How does an antibody grip a surface where oily side chains lie right beside charged ones? Burying the first kind releases water favorably, while burying the second is costly unless a polar partner takes the water's place. The target here is a bacterial pyridine nucleotide-disulfide oxidoreductase, possibly just one domain of it. All structures and binding outcomes below are computed predictions, not measurements.

Target sequence: MWGTSIIKFFDLTLGRTGLTEQEAKNLQIAYAVETITASDHAGYYPGTEKMDIKLVYHKENNLLLGAQIIGKAGVDKRIDVLATALYNNMTVEQLTDLDLAYAPPYNGVWDPIQQMARKI

Starting antibody Fv: VH: EVQLQQSGPELVKPGASVKMSCKASGYTFTIYYIHWVKQKPGQGLEWIGYINPEDGNTKYNEKFKGKATLTSDKSSSTAYMELSSLASEDSAVYYCARGTEELPFDYWGQGTLVTVSA VL: NIMMTQSPSSLAVSAGEKVTMSCKSSQSLGPFFGNLYNLAWYQQKPGQSPKLLIYWGSRRVSGVPDRFTGSGSGTDFTLTISSVQAEDLAVYYCHQSGSGYTFGGGTKLEIK

Predicted complex (target, then binder):
Amino acid sequence: MWGTSIIKFFDLTLGRTGLTEQEAKNLQIAYAVETITASDHAGYYPGTEKMDIKLVYHKENNLLLGAQIIGKAGVDKRIDVLATALYNNMTVEQLTDLDLAYAPPYNGVWDPIQQMARKI
Amino acid sequence: EVQLQQSGPELVKPGASVKMSCKASGYTFTIYYIHWVKQKPGQGLEWIGYINPEDGNTKYNEKFKGKATLTSDKSSSTAYMELSSLASEDSAVYYCARGTEELPFDYWGQGTLVTVSA
Amino acid sequence: NIMMTQSPSSLAVSAGEKVTMSCKSSQSLGPFFGNLYNLAWYQQKPGQSPKLLIYWGSRRVSGVPDRFTGSGSGTDFTLTISSVQAEDLAVYYCHQSGSGYTFGGGTKLEIK
């Protein structure tokens, strides 16, 4: 229903996919939200930047409903992973199971998406 | 560098219409909305409406429905506002500004002064 | 419709002094994301168009001096200038974009 978009605002990148919290509320869906702040890649590599991730998910079955990400770096990669997860009707738990590519310049041992999913 | 260049001042008679322009440069025109804001001399700011240049969709402050008409031209990266049935209360500086549906206005044009005088 | 009320309507201070101005909304402006609010502050110097200073309640636009600080939550927001400079002579407007687009009435800052 709602697609995926990405926009630059000054030095920030904003990514969105699926439903916002307000859209889920308007549709009377039993939703929950969770938000974290995470680093885009390993802190011992230069140029690490923070991102904030918000997931909207179904309260009863943990189906991913939507996501928003704000950050200076690495937002485009993560919003597209979440868009793919939405297309495949994944649950939040299934995000932790993704075998995402890993190398210290590009993410931590737990990618920000997986850090978010583990918090839930 | 992002710039919004507005058309020059207008002196018009009551009852007439005026169409002003806002030419964008330094970014991809269709990615952002153009908002319009009214400021009467010595007064505050009042939002008029926006246009999404990608699909032509508009939203208006109810106060300005029937007064203002927003259009855009992708090929010239230009947004337009037409004000109709002009009256003395329409005398103001009109700004265009870049934004989105939810973001604040990060870049503003220099303003177009409209003076309605008998 | 969300109403925005700014206070004071004007104030005058000496260069180097701290200034605090208030913006109150009739409805909560968030948070829409973490601690981010749909509240911005604009500076309009005499004869100029408005310039965005602070967005999302507290985020400073790149290039805006550190002396400008946005704070607050819910319905109560504050712009603080820690050491006012002569070039800060302006009207300051708050602005909400959460439900429609409403500006406050402005606070005029004068430098004695």
């Amino acid at each position: 229903m709602w697609g995926t978009s990405i926009i630059k605002f000054f030095d920030l990148t904003l990514g969105r996919t699926g439903l916002t919290e307000q859209e889920a509320k308007n549709l009377q869906i039993a939703y929950a939200v969770e938000t974290i702040t995470a680093s885009d890649h390993a802190g011992y590599y230069p140029g690490t930047e923070k991102m904030d991730i918000k997931l909207v998910y179904h309260k009863e079955n943990n189906l991913l409903l939507g996501a928003q990400i704000i950050g200076k770096a690495g937002v485009d990669k993560r919003i597209d992973v979440l868009a793919t997860a939405l297309y495949n009707n994944m649950t939040v738990e299934q995000l932790t199971d993704l075998d995402l590519a890993y190398a210290p310049p590009y993410n931590g041992v737990w990618d920000p998406i997986q850090q978010m999913a583990r918090k839930i | 560098e992002v710039q919004l260049q507005q058309s020059g001042p207008e002196l018009v008679k009551p009852g007439a219409s005026v169409k002003m322009s806002c030419k964008a440069s330094g970014y991809t025109f269709t990615i952002y909305y153009i908002h319009w804001v009214k400021q009467k001399p010595g007064q505050g700011l009042e939002w008029i409406g926006y246009i999404n240049p990608e699909d032509g969709n508009t939203k208006y402050n109810e106060k300005f429905k029937g007064k203002a008409t927003l259009t855009s031209d992708k090929s010239s990266s230009t947004a337009y506002m037409e004000l109709s049935s002009l009256a003395s209360e329409d005398s103001a500086v009109y700004y265009c500004a870049r934004g989105t549906e939810e973001l604040p206005f990060d870049y503003w044009g220099q303003g177009t002064l409209v003076t309605v005088s008998a | 419709n969300i109403m925005m009320t700014q206070s004071p309507s004007s104030l005058a201070v000496s260069a180097g002094e701290k200034v605090t101005m208030s913006c109150k909304s009739s409805q909560s402006l968030g948070p829409f994301f973490g601690n981010l609010y749909n509240l911005a502050w604009y500076q309009q110097k005499p004869g100029q168009s408005p310039k965005l200073l602070i967005y999302w309640g507290s985020r400073r636009v790149s290039g805006v001096p550190d002396r400008f600080t946005g704070s607050g939550s819910g319905t109560d927001f504050t712009l603080t200038i820690s050491s006012v400079q002569a070039e800060d002579l302006a009207v300051y407007y708050c602005h909400q974009s959460g439900s429609g687009y409403t500006f406050g009435g402005g606070t005029k800052l004068e430098i004695k």

Numbering is sequential along each chain. Antibody residues are marked VH or VL, and the residues they contact belong to the target. Each candidate is built from the best design so far, the parent sequence, and compared with it.

## Two tyrosines

What follows from Y to L at VH position 32 with Y to F at VL position 55? VH Y32 rests on I7 and hydrogen-bonds to the K8 backbone, while framework residue VL Y55 lies against F9 and L12.

The pair is expected to hurt and is dropped. No reliable bound structure emerges. Both changes remove a hydroxyl, and losing the bond to K8 may matter, but neither can be blamed separately.

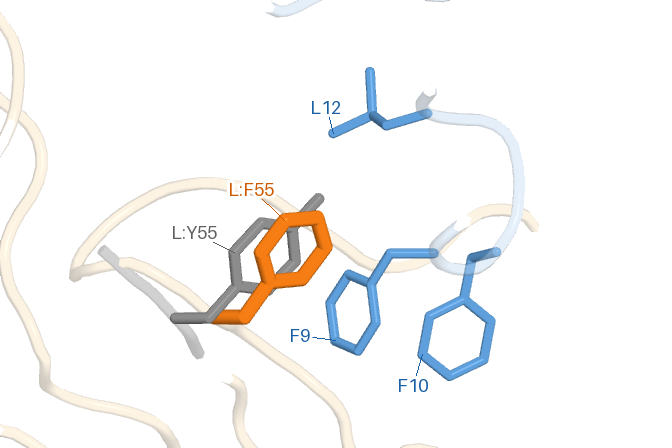
Y to F at VL position 55 near target F9, F10 and L12, with the old side chain gray, the new one orange and the target blue. Only one of the repeated predictions is pictured each time, with dashes for its possible hydrogen bonds; the text counts only contacts that most of the models share.

## A ring in CDR-L1

Does F to L at VL position 33 matter, given that the ring covers D52, I53, K54, Q68 and I70?

It is expected to make little difference, so the parent sequence stays. Leucine keeps D52, K54 and I70 while giving up the rest, which suggests that an aromatic ring is dispensable here.

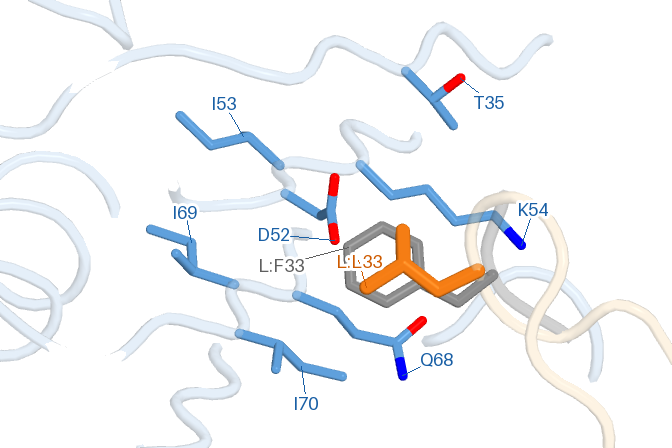
F to L at VL position 33, with target D52, I53, K54, Q68 and I70.

## VL positions 36 and 55

How about L to M at VL position 36 and Y to V at VL position 55? The leucine only grazes I70, and the tyrosine meets F9 and L12.

These are expected to help, and both enter the parent sequence. VL M36 settles onto I70, perhaps through its longer, flexible reach, and VL V55 retains F9. VL L52 gains F9, and VL R59 gains L12 despite nearing the similarly charged K72. Either change could drive this repacking.

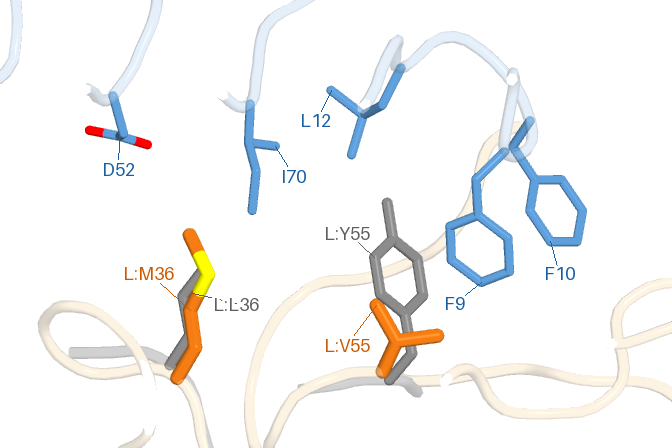
Y to V at VL position 55 and L to M at VL position 36, near target F9, L12 and I70.

## CDR-H3 with CDR-L1

What comes of L to I at VH position 103, D to W at VH position 106 and G to F at VL position 30? VH L103 contacts F9 and L14, VH D106 contacts F9 and F10, and VL G30 has no lasting partner.

The combination is expected to hurt badly and is discarded. The complex cannot be modelled with confidence, leaving no contacts to show which change is responsible.

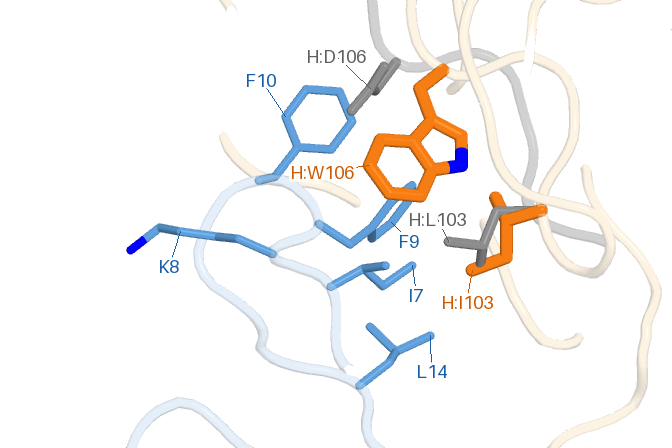
D to W at VH position 106 and L to I at VH position 103, near target I7, F9, F10 and L14.

## VL positions 30 and 33

Suppose G to F at VL position 30 comes with F to V at VL position 33? The glycine makes no regular contact, while the phenylalanine spans T35, D52, I53, K54, Q68 and I70.

Together they are expected to help, and both are carried forward. The antibody shifts, placing VL F30 on helix residues E21, Q22 and K25, while VL V33 keeps all the old partners except T35. The backbone hydrogen bond to K54 passes from VL F32 to VL P31. Covering the carbon stems of the helix's polar side chains plausibly contributes, though neither change is tested alone.

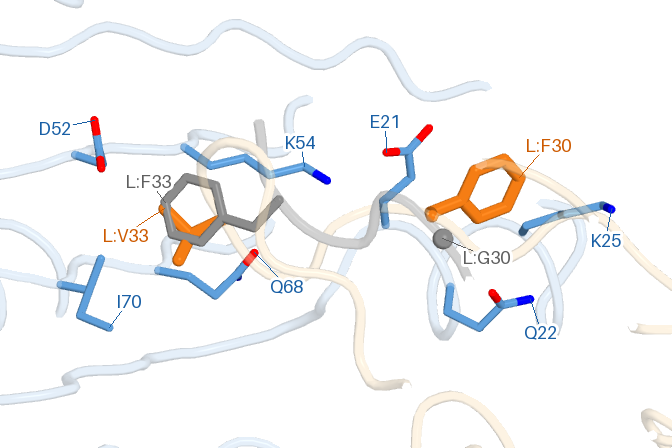
F to V at VL position 33 and G to F at VL position 30, with target E21, Q22, K25, D52, K54 and I70.

## Across the VL loops

Within VL, what is the effect of F to W at position 30, V to L at position 61 and S to H at position 99? VL F30 sits on E21, Q22 and K25, and VL V61 on F10. VL S99 touches Q22 and hydrogen-bonds to N26.

This candidate is expected to hurt greatly and is set aside. It yields no dependable binding arrangement. Every replacement is larger, so crowding is possible, but its location is unknown.

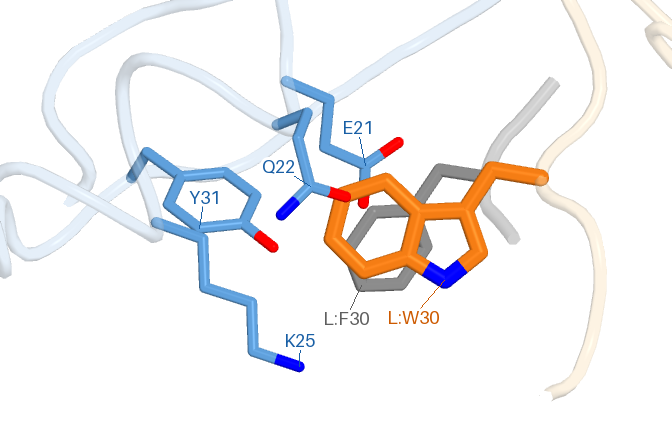
F to W at VL position 30, beside target E21, Q22, K25 and Y31.

## Proline and glycine

What happens with P to S at VL position 31 and G to P at VL position 34? The proline's backbone hydrogen-bonds to K54, and the glycine skims D52.

The changes are expected to hurt, leaving the parent sequence in place. The antibody moves: VL S31 loses K54, and VL P34 merely brushes T37 and D52. VL F32 gains D52, K54 and I70, but VL F30 leaves E21 and VH E102 loses a salt bridge with R16. Relocating a rigid proline probably reshapes the loop.

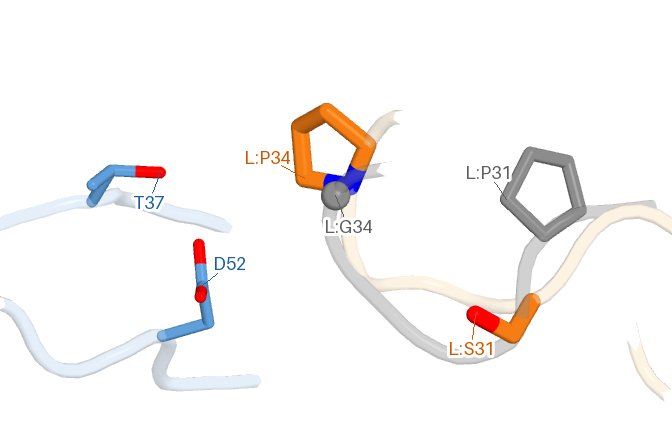
G to P at VL position 34 and P to S at VL position 31, near target T37 and D52, with the old binder laid onto the new pose.

## An acid in CDR-H2

Does E to G at VH position 54, where the glutamate has no consistent target contact, alter anything?

The expected effect is neutral, and the change is not kept. Glycine makes no steady contact either, as fits a position outside the interface.

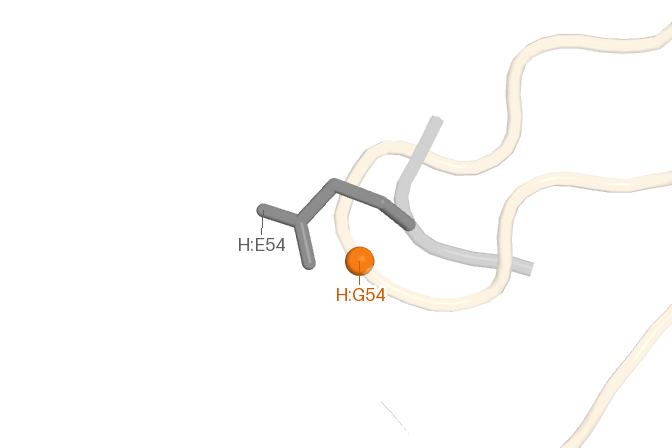
E to G at VH position 54, with no target residue close enough to draw.

## A charge at VL position 36

How does M to K at VL position 36 fare, where methionine leans on I70?

It is expected to leave binding much the same, so methionine stays. Lysine also reaches I70, presumably using its carbon chain while its charged tip remains in water.

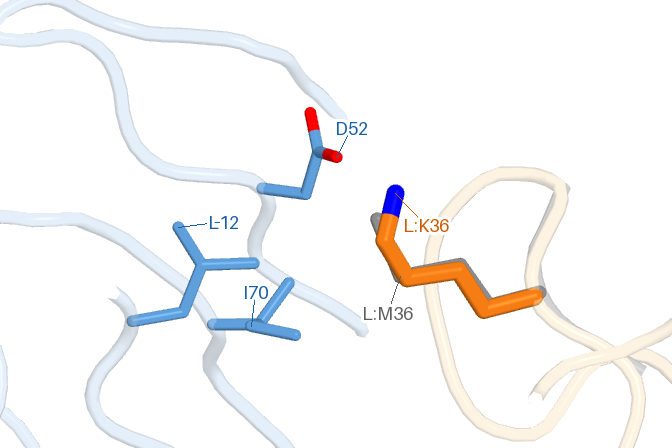
M to K at VL position 36, near target L12, D52 and I70.

## Neighbors in CDR-L1

What about P to V at VL position 31 with F to L at VL position 32? VL P31 supplies the backbone bond to K54, and VL F32 lies across L14, R16, T20 and Q68.

They are expected to hurt severely, and neither is retained. The prediction finds no convincing placement. The loop may depend on proline's rigidity, the ring's broad face, or both.

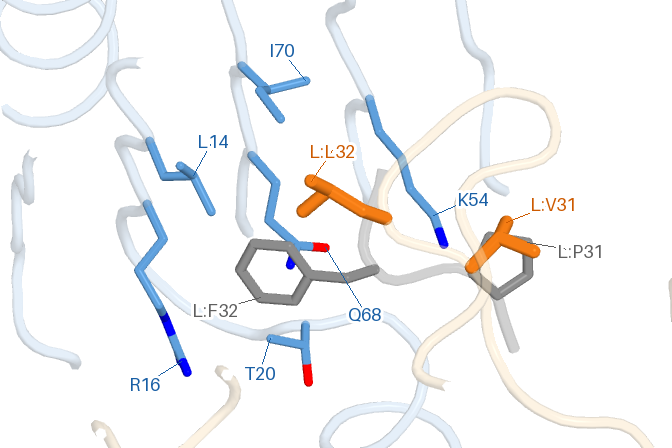
F to L at VL position 32 and P to V at VL position 31, near target L14, R16, T20, K54 and Q68.

## VH position 31 and VL position 33

Where do I to D at VH position 31 and V to I at VL position 33 lead? VH I31 hardly reaches I7, while VL V33 fits against D52, I53, K54, Q68 and I70.

This pairing is expected to hurt and goes no further. VH D31 still only grazes I7, VL I33 loses Q68, and VL F32 loses T20. Either a subtly altered loop fit or a charge beside nonpolar I7 could be the cause.

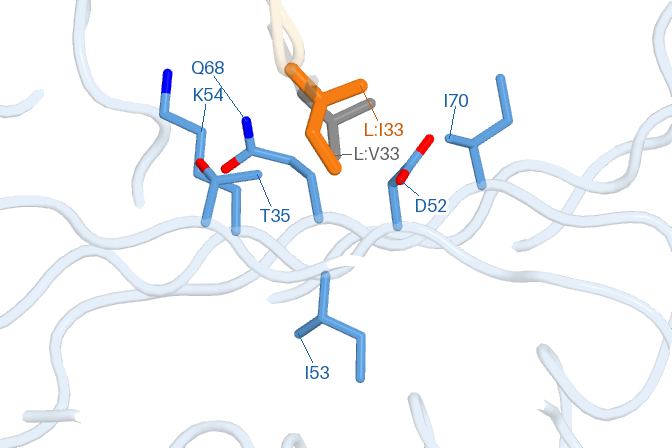
V to I at VL position 33, with target D52, I53, K54, Q68 and I70.

## Around the target's F9

What results from D to W at VH position 106, N to L at VL position 38 and V back to Y at VL position 55? VH D106 now scarcely meets F9, VL N38 has no stable contact, and VL V55 rests on F9.

The set is expected to help, and all of it joins the parent sequence. VH W106 covers F9 and F10, VL Y55 holds F9, and VL L38 stays clear of the target. VH E101 gains a salt bridge with R16, VL S28 a backbone bond to Q22, and VH L103 trades L14 for I7, while VL M36 leaves I70.

Tryptophan plausibly suits two phenylalanines better than an acid does. Its share is uncertain, however, since it also appears in an earlier candidate expected to hurt badly.

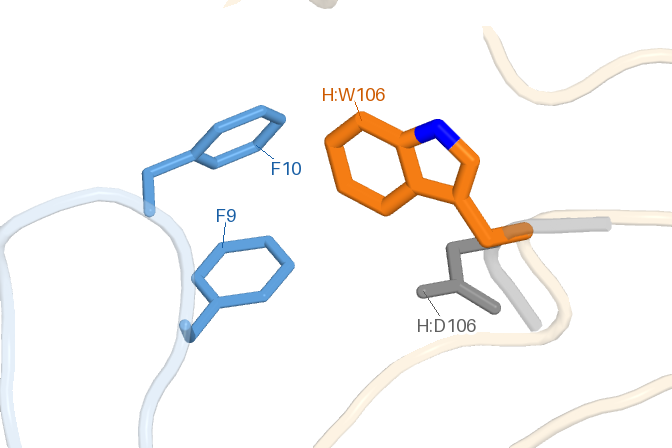
D to W at VH position 106, beside target F9 and F10.

## Across the VH loops

Within VH, how do I to T at position 31, D to N at position 55 and L to I at position 103 perform? The first two residues lack steady contacts, and VH L103 bridges I7 and F9.

They are expected to hurt and are not adopted. VH T31 and N55 remain uninvolved, and VH I103 keeps only F9. VH T100 picks up I7, but VL W56 loses L12. Isoleucine branches nearer the backbone than leucine and may fit this spot less well.

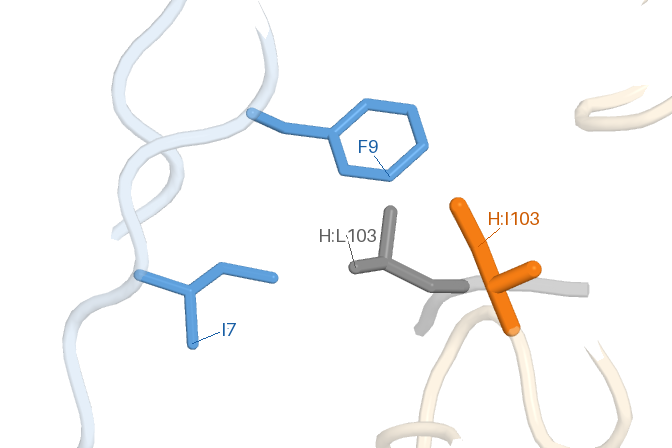
L to I at VH position 103, near target I7 and F9.

## Acids in both chains

What if T to E at VH position 100 and L to D at VL position 29 accompany L to I at VH position 103? VH T100 brushes I7, VL L29 brushes Q22, and VH L103 contacts I7 and F9.

These too are expected to hurt, so the parent sequence stands. VH E100 lies against I7, VH I103 again loses it, and VL D29 remains marginal at Q22. Neither acid gains a salt bridge, which may leave any loss of hydration unpaid.

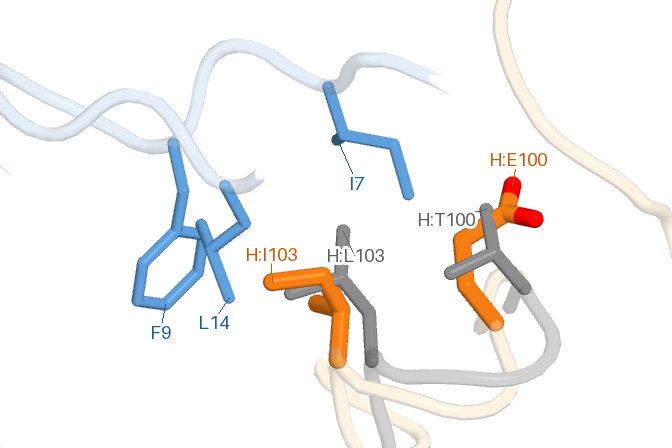
L to I at VH position 103 and T to E at VH position 100, near target I7, F9 and L14.

## Branched side chains in CDR-H3

And T to V at VH position 100, which lightly touches I7, with L to I at VH position 103, which lies on I7 and F9?

The pair is expected to hurt and is left behind. Neither new residue holds I7, and VL W56 loses L12. The recurring isoleucine is a reasonable suspect, although it is never tested alone.

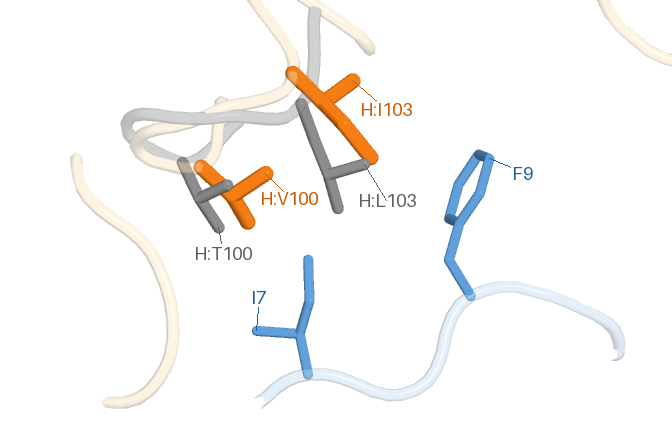
L to I at VH position 103 and T to V at VH position 100, near target I7 and F9.

## The CDR-L1 rings and VH position 103

How do F to R at VL position 30 and F to Y at VL position 32 combine with L to I at VH position 103? VL F30 covers E21, Q22 and K25, with a backbone bond to Q22. VL F32 meets R16, T20 and Q68, and VH L103 meets I7 and F9.

This candidate is expected to hurt heavily and is dropped. VL R30 forms a salt bridge with E21 but loses Q22 and sits near the positive K25. VL Y32 adds L14, and VH I103 keeps both partners this time. The VH E101 salt bridge and VL S28 backbone bond disappear. One new ion pair apparently cannot offset the repulsion and lost contacts.

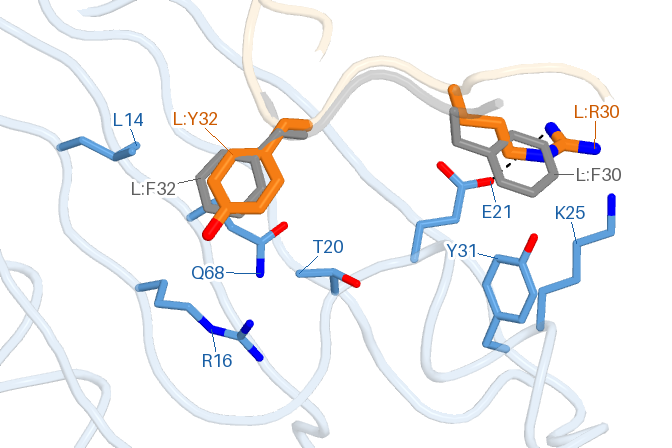
F to Y at VL position 32 and F to R at VL position 30, near target R16, T20, E21, K25 and Q68.

## A serine in CDR-L3

What does S to Y at VL position 99 do, where serine hydrogen-bonds to N26?

It is expected to help and is kept. VL Y99 lies against E23 and N26, VL Q27 gains hydrogen bonds to Q22 and N26, and VL I2 reaches Q22. This lone change earns the credit, probably by widening contact with the helix.

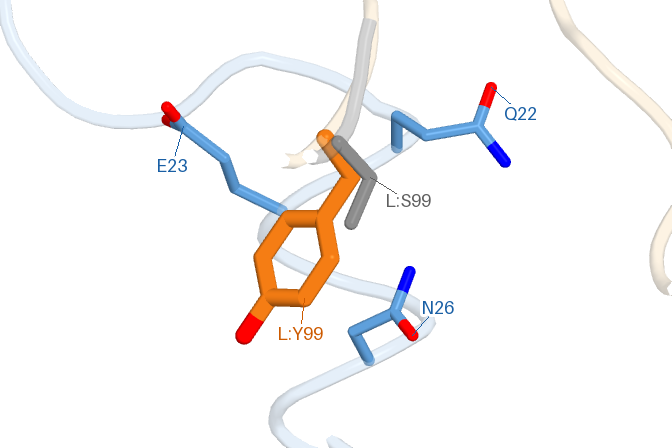
S to Y at VL position 99, with target Q22, E23 and N26.

## What the target asks of a binder

Which design ranks best overall? The candidate with VL Y99 does, with a confidently modelled interface and far better predicted binding than the start. It also carries VH W106 and VL F30, V33, M36 and L38.

Its sequence: VH: EVQLQQSGPELVKPGASVKMSCKASGYTFTIYYIHWVKQKPGQGLEWIGYINPEDGNTKYNEKFKGKATLTSDKSSSTAYMELSSLASEDSAVYYCARGTEELPFWYWGQGTLVTVSA VL: NIMMTQSPSSLAVSAGEKVTMSCKSSQSLFPFVGNMYLLAWYQQKPGQSPKLLIYWGSRRVSGVPDRFTGSGSGTDFTLTISSVQAEDLAVYYCHQSGYGYTFGGGTKLEIK

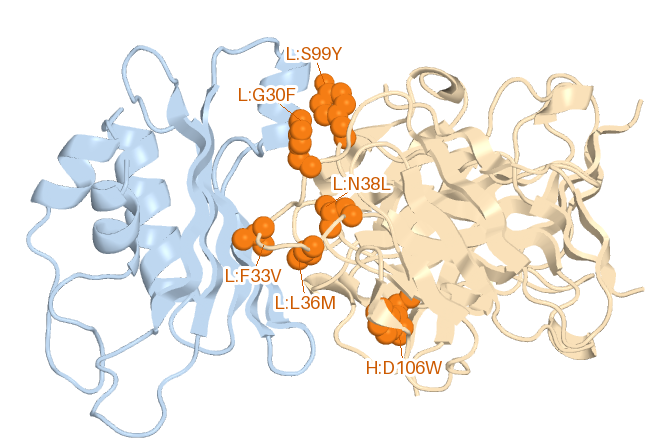
The whole final complex, with the target pale blue, the binder pale orange and side chains that differ from the start as orange spheres.

What do the predictions favor? The target's I7, F9, F10, L12 and L14 call for nonpolar cover, supplied by VH Y32, L103 and W106 and by VL Y55 and W56. The helix from E21 to N26 suits rings at VL positions 30 and 99, supported by hydrogen bonds from VL Q27 and the loop backbone. Between these patches, the favored design pairs VH E101 with R16, lays VL F32 over R16, T20 and Q68, and bonds the VL P31 backbone to K54. A compact nonpolar residue suffices at VL position 33, and VL position 36 tolerates either methionine or lysine.

The predictions discourage replacing VL P31, putting a positive charge beside the target's K25, and using isoleucine at VH position 103. Each warning rests on changes made in groups, so none is established in isolation.